Interviewer: What chemical problem does this site pose?

Designer: The target is a GRAM domain-containing protein from Gammaproteobacteria. A strand carrying charges of both signs lies beside a helix end offering mostly greasy side chains. A binder has to answer the charges and still cover the grease. Everything here, shapes and binding changes alike, is a computer model's prediction, not an observation.

Interviewer: Here are the starting sequences, the binder being a nanobody numbered straight along its chain.
Target: MESQTIKSTVAAVQNGVARADGKLSLTVSDLSFVPYNTQLGLGPYSIPRGEITKVEKCLGKGGGIMPVTRDALRITLDGGKQFEFILANPEDWLALLTA
Starting binder: QVQLVESGGGLVQAGDSLRLSCAASGRTSRLKAVGWFRQALGKEREFVAVINLSDGDTYYTDSVKGRFTISRDNAKNTVYLQMNSLKPEDTAVYYCARGRVYSRELGEDESPYDYWGQGTQVTVSS

In silico complex, binder last:
């Protein structure tokens, strides 16, 4: 095993009105999202951490198995591609992703 | 190896302008967040401004809004801080800092920045 999981959480990925619940995991090299329902067409995603250039808070749409907060994070990659994840404790994730 | 070299500091009168430069060398292509911090004698280092080299987004601490402008010249791998209407309370050593990830929510925290310059002194006399 080249990498150990640093942090993981139940999360939802959102894209416009579309949303999928799943597991968001962080290693030293990757941010990964694995949906619980593979038929929703959102994910899995594997995001190299070296490609992340911007992390910001955004609004989550709610629903699913979301934690008590409705905040989401928008992850922007080099080249402009974006992902949005609804998750608990966004400040902890912000700190990890910007470090 | 990444080196950041600040220049442009000096002694000026209140109301004057100065332009600081932060020239970067080395492997910087993935270091898209560039910030300015300052430290006055006897105080903690504080955030001034940050720019995202990818999209040009900027963020400033409240005390410098409207007076300071951060800008970039990507061809020269250089970031500038234009400081207008300088006040004695702007007196400090100014540091540039560079990191991989831009975030407004943590833009005032030093933790995103892995590389720091040695600083340039700005002194504003009344």
């Amino acid at each position: 095993m080249e990498s150990q999981t640093i942090k993981s959480t139940v999360a939802a990925v959102q894209n416009g009105v579309a949303r999928a619940d799943g597991k968001l995991s962080l290693t030293v090299s990757d941010l990964s999202f694995v949906p619980y329902n593979t038929q929703l067409g959102l994910g899995p995603y594997s995001i190299p951490r070296g490609e992340i250039t911007k992390v910001e808070k955004c609004l989550g749409k709610g629903g699913g198995i979301m934690p008590v907060t409705r905040d989401a994070l928008r992850i922007t990659l080099d080249g402009g591609k974006q992902f949005e994840f609804i998750l608990a404790n966004p400040e902890d994730w912000l700190a990890l992703l910007t470090a | 190896q990444v080196q950041l070299v600040e220049s442009g500091g000096g002694l000026v009168q209140a109301g004057d302008s100065l332009r600081l430069s932060c020239a970067a060398s080395g492997r910087t292509s993935r270091l898209k967040a560039v910030g300015w911090f300052r430290q006055a004698l006897g105080k903690e280092r504080e955030f001034v401004a940050v720019i995202n080299l990818s999209d040009g987004d900027t963020y400033y601490t409240d005390s410098v809004k409207g007076r300071f402008t951060i800008s970039r010249d990507n061809a020269k791998n250089t970031v500038y801080l234009q400081m207008n209407s300088l006040k004695p309370e702007d007196t400090a050593v100014y540091y540039c800092a560079r990191g991989r990830v831009y975030s407004r929510e943590l833009g005032e925290d030093e933790s995103p920045y892995d590389y720091w310059g040695q600083g340039t002194q700005v002194t504003v006399s009344s």
How does that binder sit?

Designer: In the model, its third loop does most of the work. Val101, Tyr102 and Ser103 run along target residues Thr53 to Val55, Glu105 reaches Glu56 and Lys57, and Leu106 covers Leu94, Ala95 and Thr98. From the second loop, Asp55 and Asp57 pair with the target's Lys54.

Interviewer: Start with Y102F. Tyr102 packs on Lys54, and its backbone hydrogen-bonds with the backbone of Thr53 and Val55. True or false: the mutant binds less tightly than the starting design does?

Designer: False; it is predicted to bind more tightly, and it becomes the running best. Phe102 keeps all those contacts, while binder residues Lys32 and Ser54 gain contacts with the target's Asp78. The lost hydroxyl had no listed partner, so shedding it probably costs little.

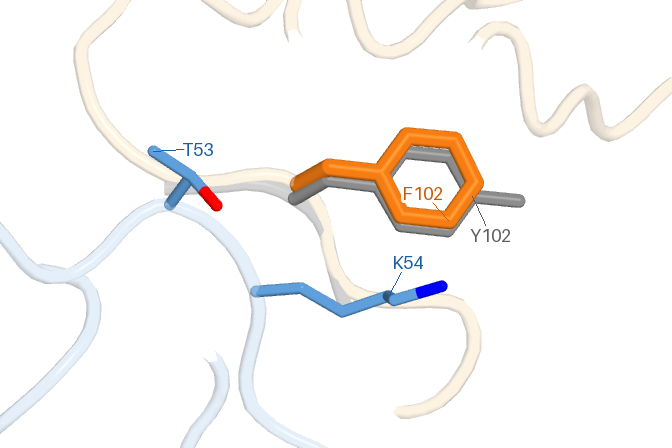
Y102F beside target residues Thr53 and Lys54, with the old side chain gray, the new one orange and the target's residues blue. These views use one predicted model apiece and draw its polar contacts as dashes; the text counts only contacts that most of the models share.

Interviewer: Next, R30W. Arg30 packs on the target's Gly50. What's the binding outcome?

Designer: No meaningful shift is predicted, so the running best stays. Trp30 makes no steady contact with the target, and Lys32 loses its packing on Thr53. Arg30's contact is perhaps worth little by itself.

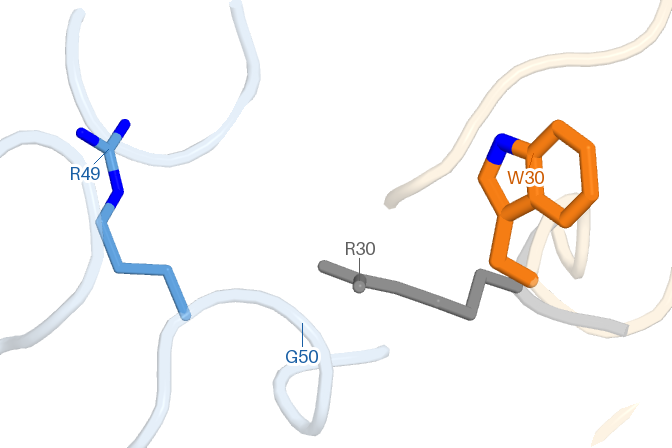
R30W near target residues Arg49 and Gly50.

Interviewer: Now V101H/F102Q/S103M. Val101 packs on Thr53, Lys54, Val55 and Thr98; Phe102 covers Lys54 and holds the strand through its backbone; Ser103's side chain hydrogen-bonds to the backbone of Val55. Is this mutant predicted to bind the target more strongly?

Designer: No, it is predicted to bind far more weakly, and the running best is unchanged. The model can't place the mutant reliably, so there are no new contacts to read. One likely factor is that methionine can't replace serine's hydrogen bond, but the three replacements aren't separated.

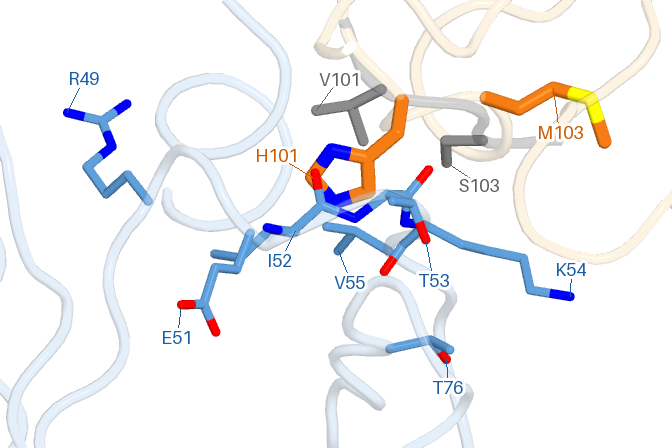
V101H and S103M laid onto the earlier design's pose, near target residues including Ile52, Thr53, Lys54 and Val55.

Interviewer: Take D57S/F102I/S103K. Asp57 forms a salt bridge with Lys54, Phe102 packs on that same lysine, and Ser103 hydrogen-bonds to Val55's backbone. In which direction does this push binding?

Designer: Sharply downward, by the prediction, so the running best stands. Again the model settles on no dependable placement. Isoleucine lacks the aromatic face that Phe102 lays on Lys54, which may contribute, though the blame can't be divided among the three.

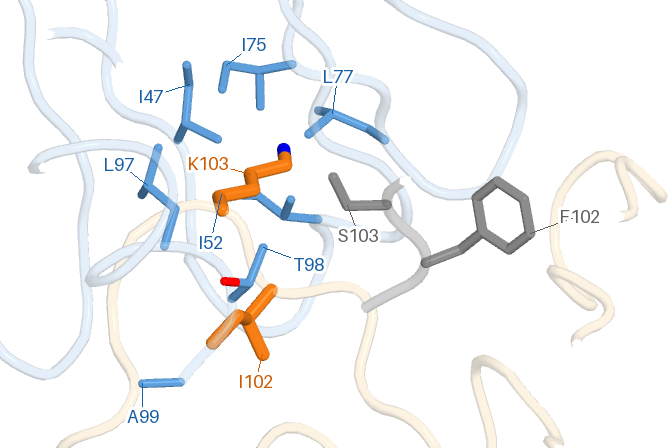
F102I and S103K laid onto the earlier design's pose, near target residues including Ile52, Leu97, Thr98 and Ala99.

Interviewer: Then K32N/E105D/L106G. Lys32 packs on Thr53 and pairs with Asp78. Glu105 packs on Glu56, Lys57 and Leu94, and its side chain hydrogen-bonds to Lys57's backbone. Leu106 packs on Leu94 and Thr98. True or false: this mutant binds less tightly than the running best does?

Designer: True; it is predicted to bind much less tightly and is not kept. The modelled complex is too uncertain to give contacts. Glycine has no side chain to cover Leu94, a plausible part of the loss, but the set doesn't isolate it.

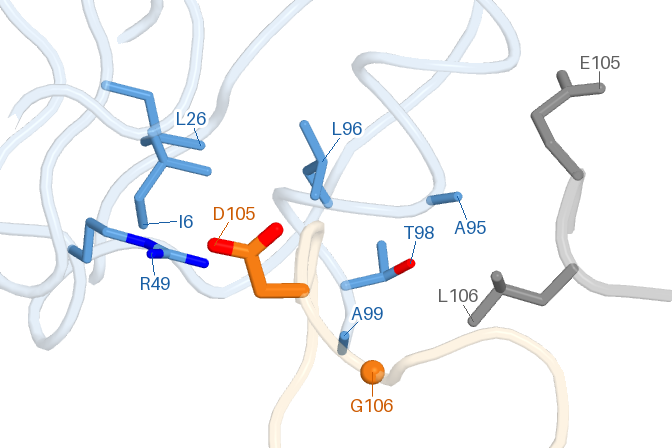
E105D and L106G laid onto the earlier design's pose, near target residues including Ala95, Thr98 and Ala99.

Interviewer: What about N52H/V101I/L106R? Asn52 only grazes Thr53 and Lys54, Val101 packs along the strand and on Thr98, and Leu106 covers Leu94 and Thr98. What's the binding outcome?

Designer: An improvement, the model predicts, and all three replacements carry forward in the new running best. His52 packs on Thr53 and Lys54 and hydrogen-bonds with Thr53. Ile101 adds contact with Ile52. Arg106 packs on Leu94 and Ala95 and hydrogen-bonds with Thr98 and Ala95's backbone. Binder Arg104 also pairs with Glu56, though Lys32 loses Asp78. The added polar contacts probably help, but the gain belongs to the set.

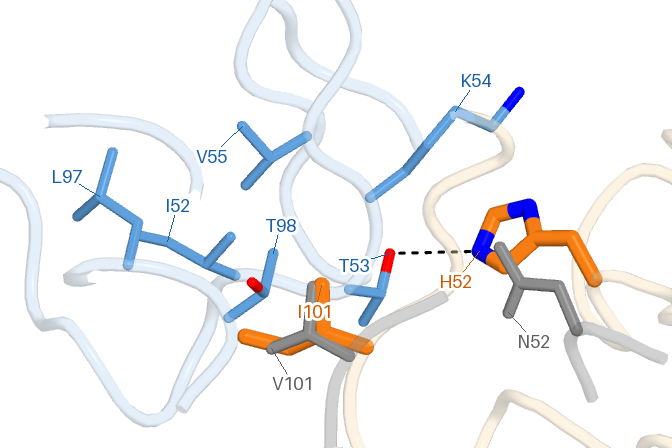
N52H and V101I near target residues including Ile52, Thr53, Lys54 and Thr98.

Interviewer: Now I101V/R104E/R106Y. Ile101 packs on Ile52 through Val55 and on Thr98, Arg104 pairs with Glu56, and Arg106 has the contacts just described. Is this mutant predicted to bind the target more strongly?

Designer: No, it is predicted to bind far more weakly, so the running best holds. Val101 loses only Val55, and Tyr106 still packs on Leu94 and Ala95 but makes no hydrogen bonds. Glu104 has no steady contact, and Glu105 loses its hold on Glu56 and Lys57's backbone. Placing an acid where Arg104 had faced Glu56 probably hurts, though its share is unknown.

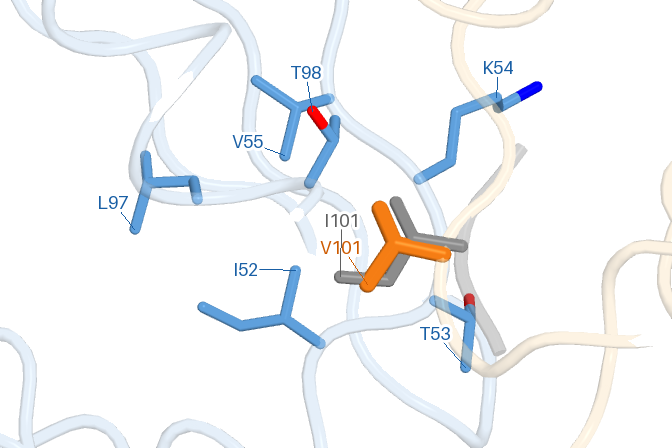
I101V near target residues including Ile52, Thr53, Lys54 and Val55.

Interviewer: Consider E105H/R106Y/P112Y. Glu105 packs on Glu56, Lys57 and Leu94 and bonds to Lys57's backbone, Arg106 packs and hydrogen-bonds at the helix, and Pro112 just brushes Thr98. In which direction does this push binding?

Designer: Strongly downward, as predicted, and the running best stays put. His105 keeps only Leu94. Tyr106 packs on Leu94, Ala95 and Thr98, and Tyr112 packs on Thr98 and Ala99, but Ser103 loses its hydrogen bond to Val55's backbone. More packing at the helix apparently doesn't repay the lost polar contacts.

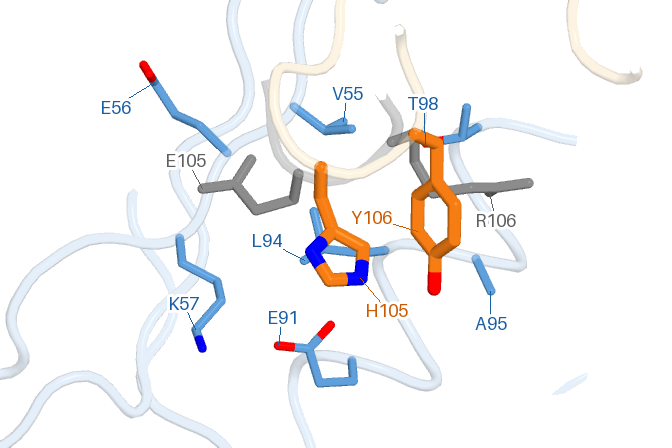
E105H and R106Y near target residues including Glu56, Lys57, Leu94 and Thr98.

Interviewer: E105D alone, then, with Glu105 holding the contacts just listed. True or false: the mutant binds less tightly than the running best does?

Designer: False; binding is predicted to be roughly equal, and the running best is kept. Asp105 still bonds to Lys57's backbone and packs on Lys57 and Leu94, losing only Glu56. Arg106 trades its bond to Ala95's backbone for packing on Thr98. Aspartate is shorter but keeps the acid, which may be why it is tolerated.

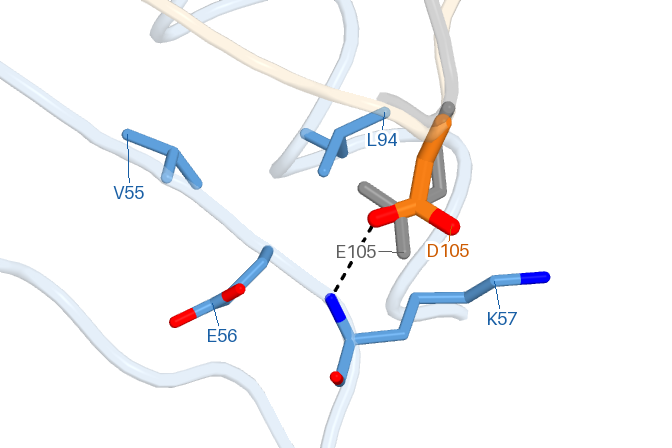
E105D near target residues Val55, Glu56, Lys57 and Leu94.

Interviewer: Put E105D with two others: I101V/E105D/P112Y. Ile101 packs on Ile52 through Val55 and Thr98, Glu105 is as before, and Pro112 grazes Thr98. What's the binding outcome?

Designer: A large reduction is predicted, and the running best remains. Val101 loses Ile52, Asp105 behaves as it did alone, and Tyr112 packs on Thr98. Arg100 and Arg106 lose hydrogen bonds to the backbones of Arg49 and Ala95, a likely part of the cost. Since E105D alone is neutral, suspicion falls on I101V, P112Y or the combination.

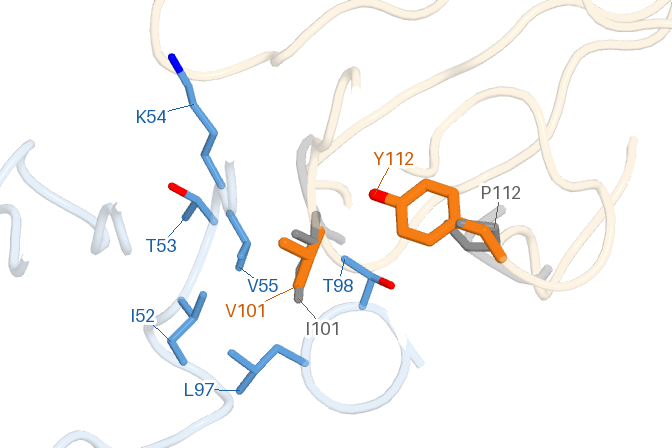
I101V and P112Y near target residues including Ile52, Thr53, Lys54 and Thr98.

Interviewer: And P112L alone, where proline barely reaches Thr98? Is this mutant predicted to bind the target more strongly?

Designer: No, it appears comparable in the model, so it isn't adopted here. Leu112 packs on Thr98, but Arg106 stops packing on Ala95. The small gain and small loss may cancel.

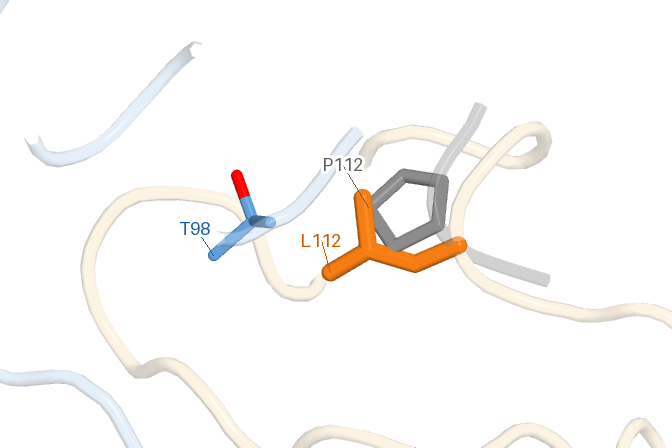
P112L near target residue Thr98.

Interviewer: Next, R30G/D55G/D57N. Arg30's side chain hydrogen-bonds to Gly50's backbone, while Asp55 and Asp57 both pair with Lys54, Asp57 also sitting near the like-charged Glu56. In which direction does this push binding?

Designer: Far downward, by prediction, leaving the running best as it was. The model finds no trustworthy placement. Both negative charges facing Lys54 are gone, a plausible cause, although the set can't say which replacement matters most.

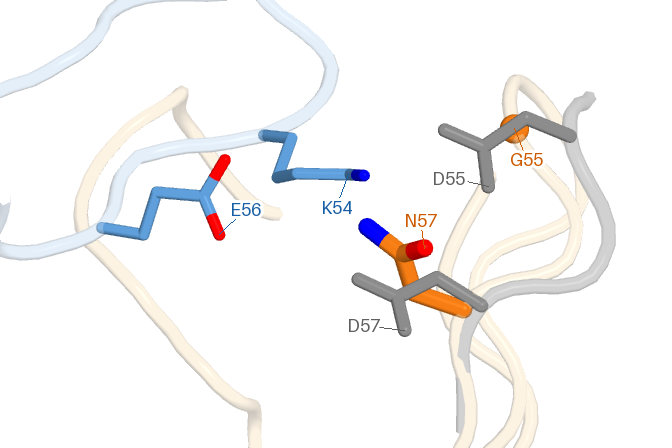
D55G and D57N laid onto the earlier design's pose, near target residues Lys54 and Glu56.

Interviewer: Now V34A/G107A/P112L. Val34 and Gly107 have no steady target contact, and Pro112 only brushes Thr98. True or false: the mutant binds less tightly than the running best does?

Designer: False; it is predicted to bind more tightly, and all three replacements carry forward. Leu112 packs on Thr98, Ala34 and Ala107 still touch nothing steadily, and Arg106 loses its contacts with Ala95. P112L alone was neutral, so the gain needs V34A, G107A or the combination. The contacts don't explain it.

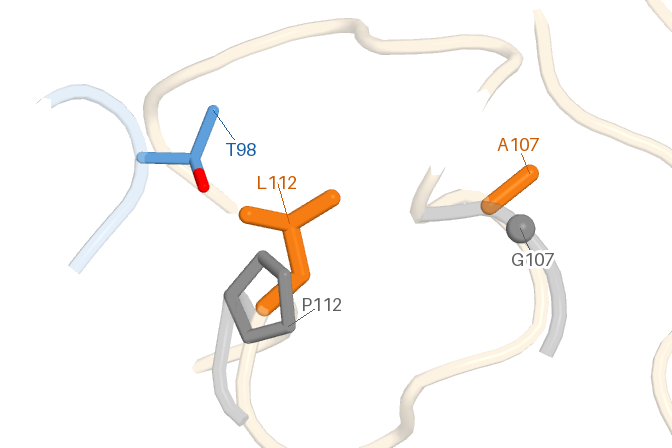
G107A and P112L near target residue Thr98.

Interviewer: From there, I101V/E105D/R106Y. Ile101 packs on Ile52, Thr53, Lys54 and Thr98, Glu105 keeps its usual contacts, and Arg106 packs on Leu94 and Thr98 and hydrogen-bonds with Thr98. What's the binding outcome?

Designer: A large reduction, the model predicts, so the running best stays. Val101 swaps Ile52 for Val55, Asp105 loses its bond to Lys57's backbone, and Tyr106 touches Leu94 and Ala95 but not Thr98. Two lost hydrogen bonds probably contribute, with no single replacement to blame.

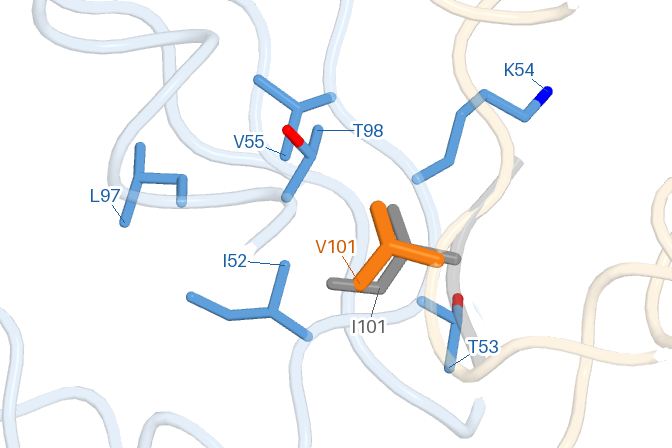
I101V near target residues including Ile52, Thr53, Lys54 and Val55.

Interviewer: Try D57V/R100K/L112I. Asp57 pairs with Lys54 but sits near Glu56, Arg100 grazes several residues including Arg49, and Leu112 packs on Thr98. Is this mutant predicted to bind the target more strongly?

Designer: No, it appears comparable by prediction, and the running best is retained. Val57 and Lys100 make only slight contact, while Ile112 still packs on Thr98. Losing Asp57's salt bridge also removes its repulsion from Glu56, which may soften the cost.

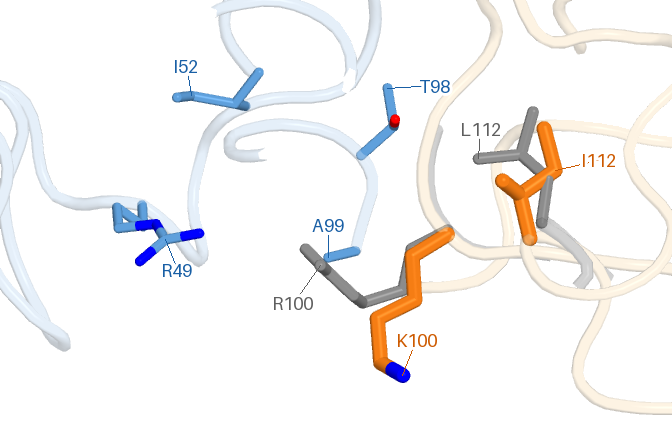
R100K and L112I near target residues Arg49, Ile52, Thr98 and Ala99.

Interviewer: L112D, then, replacing the leucine that packs on Thr98. In which direction does it push binding?

Designer: Nowhere; predicted binding stays level, and so does the running best. Asp112 packs on Thr98 and hydrogen-bonds with it. That polar contact may make up for the lost greasy surface.

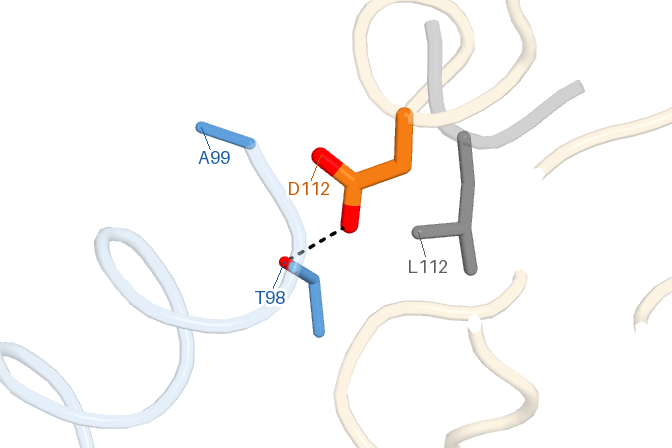
L112D near target residues Thr98 and Ala99.

Interviewer: And R106Y by itself, with Arg106 packing on Leu94 and Thr98 and hydrogen-bonding with Thr98? True or false: the mutant binds less tightly than the running best does?

Designer: True; it is predicted to bind less tightly, so arginine stays. Tyr106 packs on Leu94, Ala95 and Thr98 but loses the hydrogen bond. Ser103 also loses Val55's backbone, and Glu105 loses Glu56. Packing alone seems not to replace arginine's polar contact.

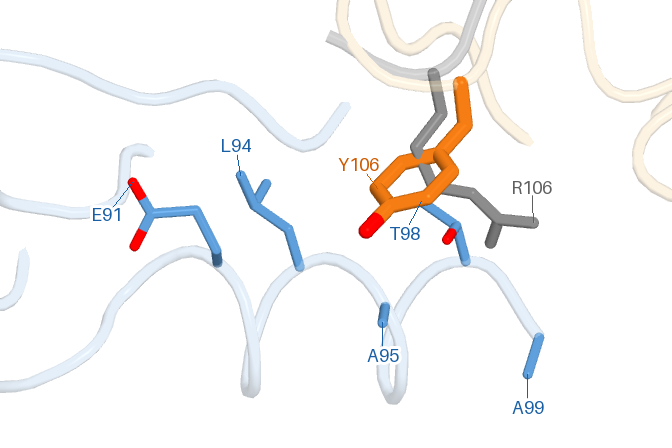
R106Y near target residues including Leu94, Ala95 and Thr98.

Interviewer: Which design comes out on top?

Designer: The one that took on V34A/G107A/P112L, on top of Y102F and N52H/V101I/L106R. It is predicted to bind far better than the starting design.
Final binder: QVQLVESGGGLVQAGDSLRLSCAASGRTSRLKAAGWFRQALGKEREFVAVIHLSDGDTYYTDSVKGRFTISRDNAKNTVYLQMNSLKPEDTAVYYCARGRIFSRERAEDESLYDYWGQGTQVTVSS

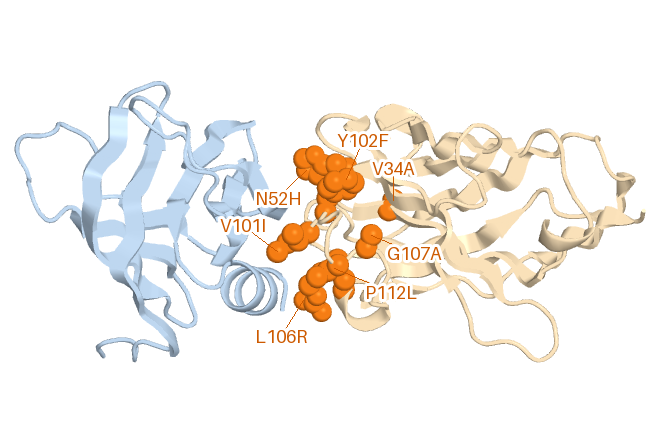
The whole final complex, with the target pale blue, the binder pale orange, and the side chains that differ from the start as orange spheres.

Interviewer: So what does this target want from a binder?

Designer: The predictions favor a third loop that follows the strand from Thr53 to Lys57 and then covers the helix end. At 102 they favor an aromatic, with phenylalanine ahead of tyrosine; glutamine and isoleucine appear only in failing sets. At 101, isoleucine suits the greasy contacts; valine served the starting design, but every set returning to it falls badly, never tested alone. Small, polar Ser103 looks worth keeping.

Charge needs matching. Arg104 suits Glu56, and an acid there appears only in a failing set. Position 105 wants an acid, glutamate or aspartate. Near Lys54, keeping Asp55 seems prudent, while Asp57 looks more negotiable, since valine is tolerated there in one set. His52 adds contact with Thr53, though its own value is untested.

At the helix, arginine at 106 is favored over tyrosine, the clearest single comparison there. Position 112 is forgiving: leucine, isoleucine and aspartate all fare alike, though tyrosine appears only in failing sets. Avoid stripping several contacts at once, and avoid trading hydrogen bonds for bulk. The benefit that came with Ala34 and Ala107 remains unexplained.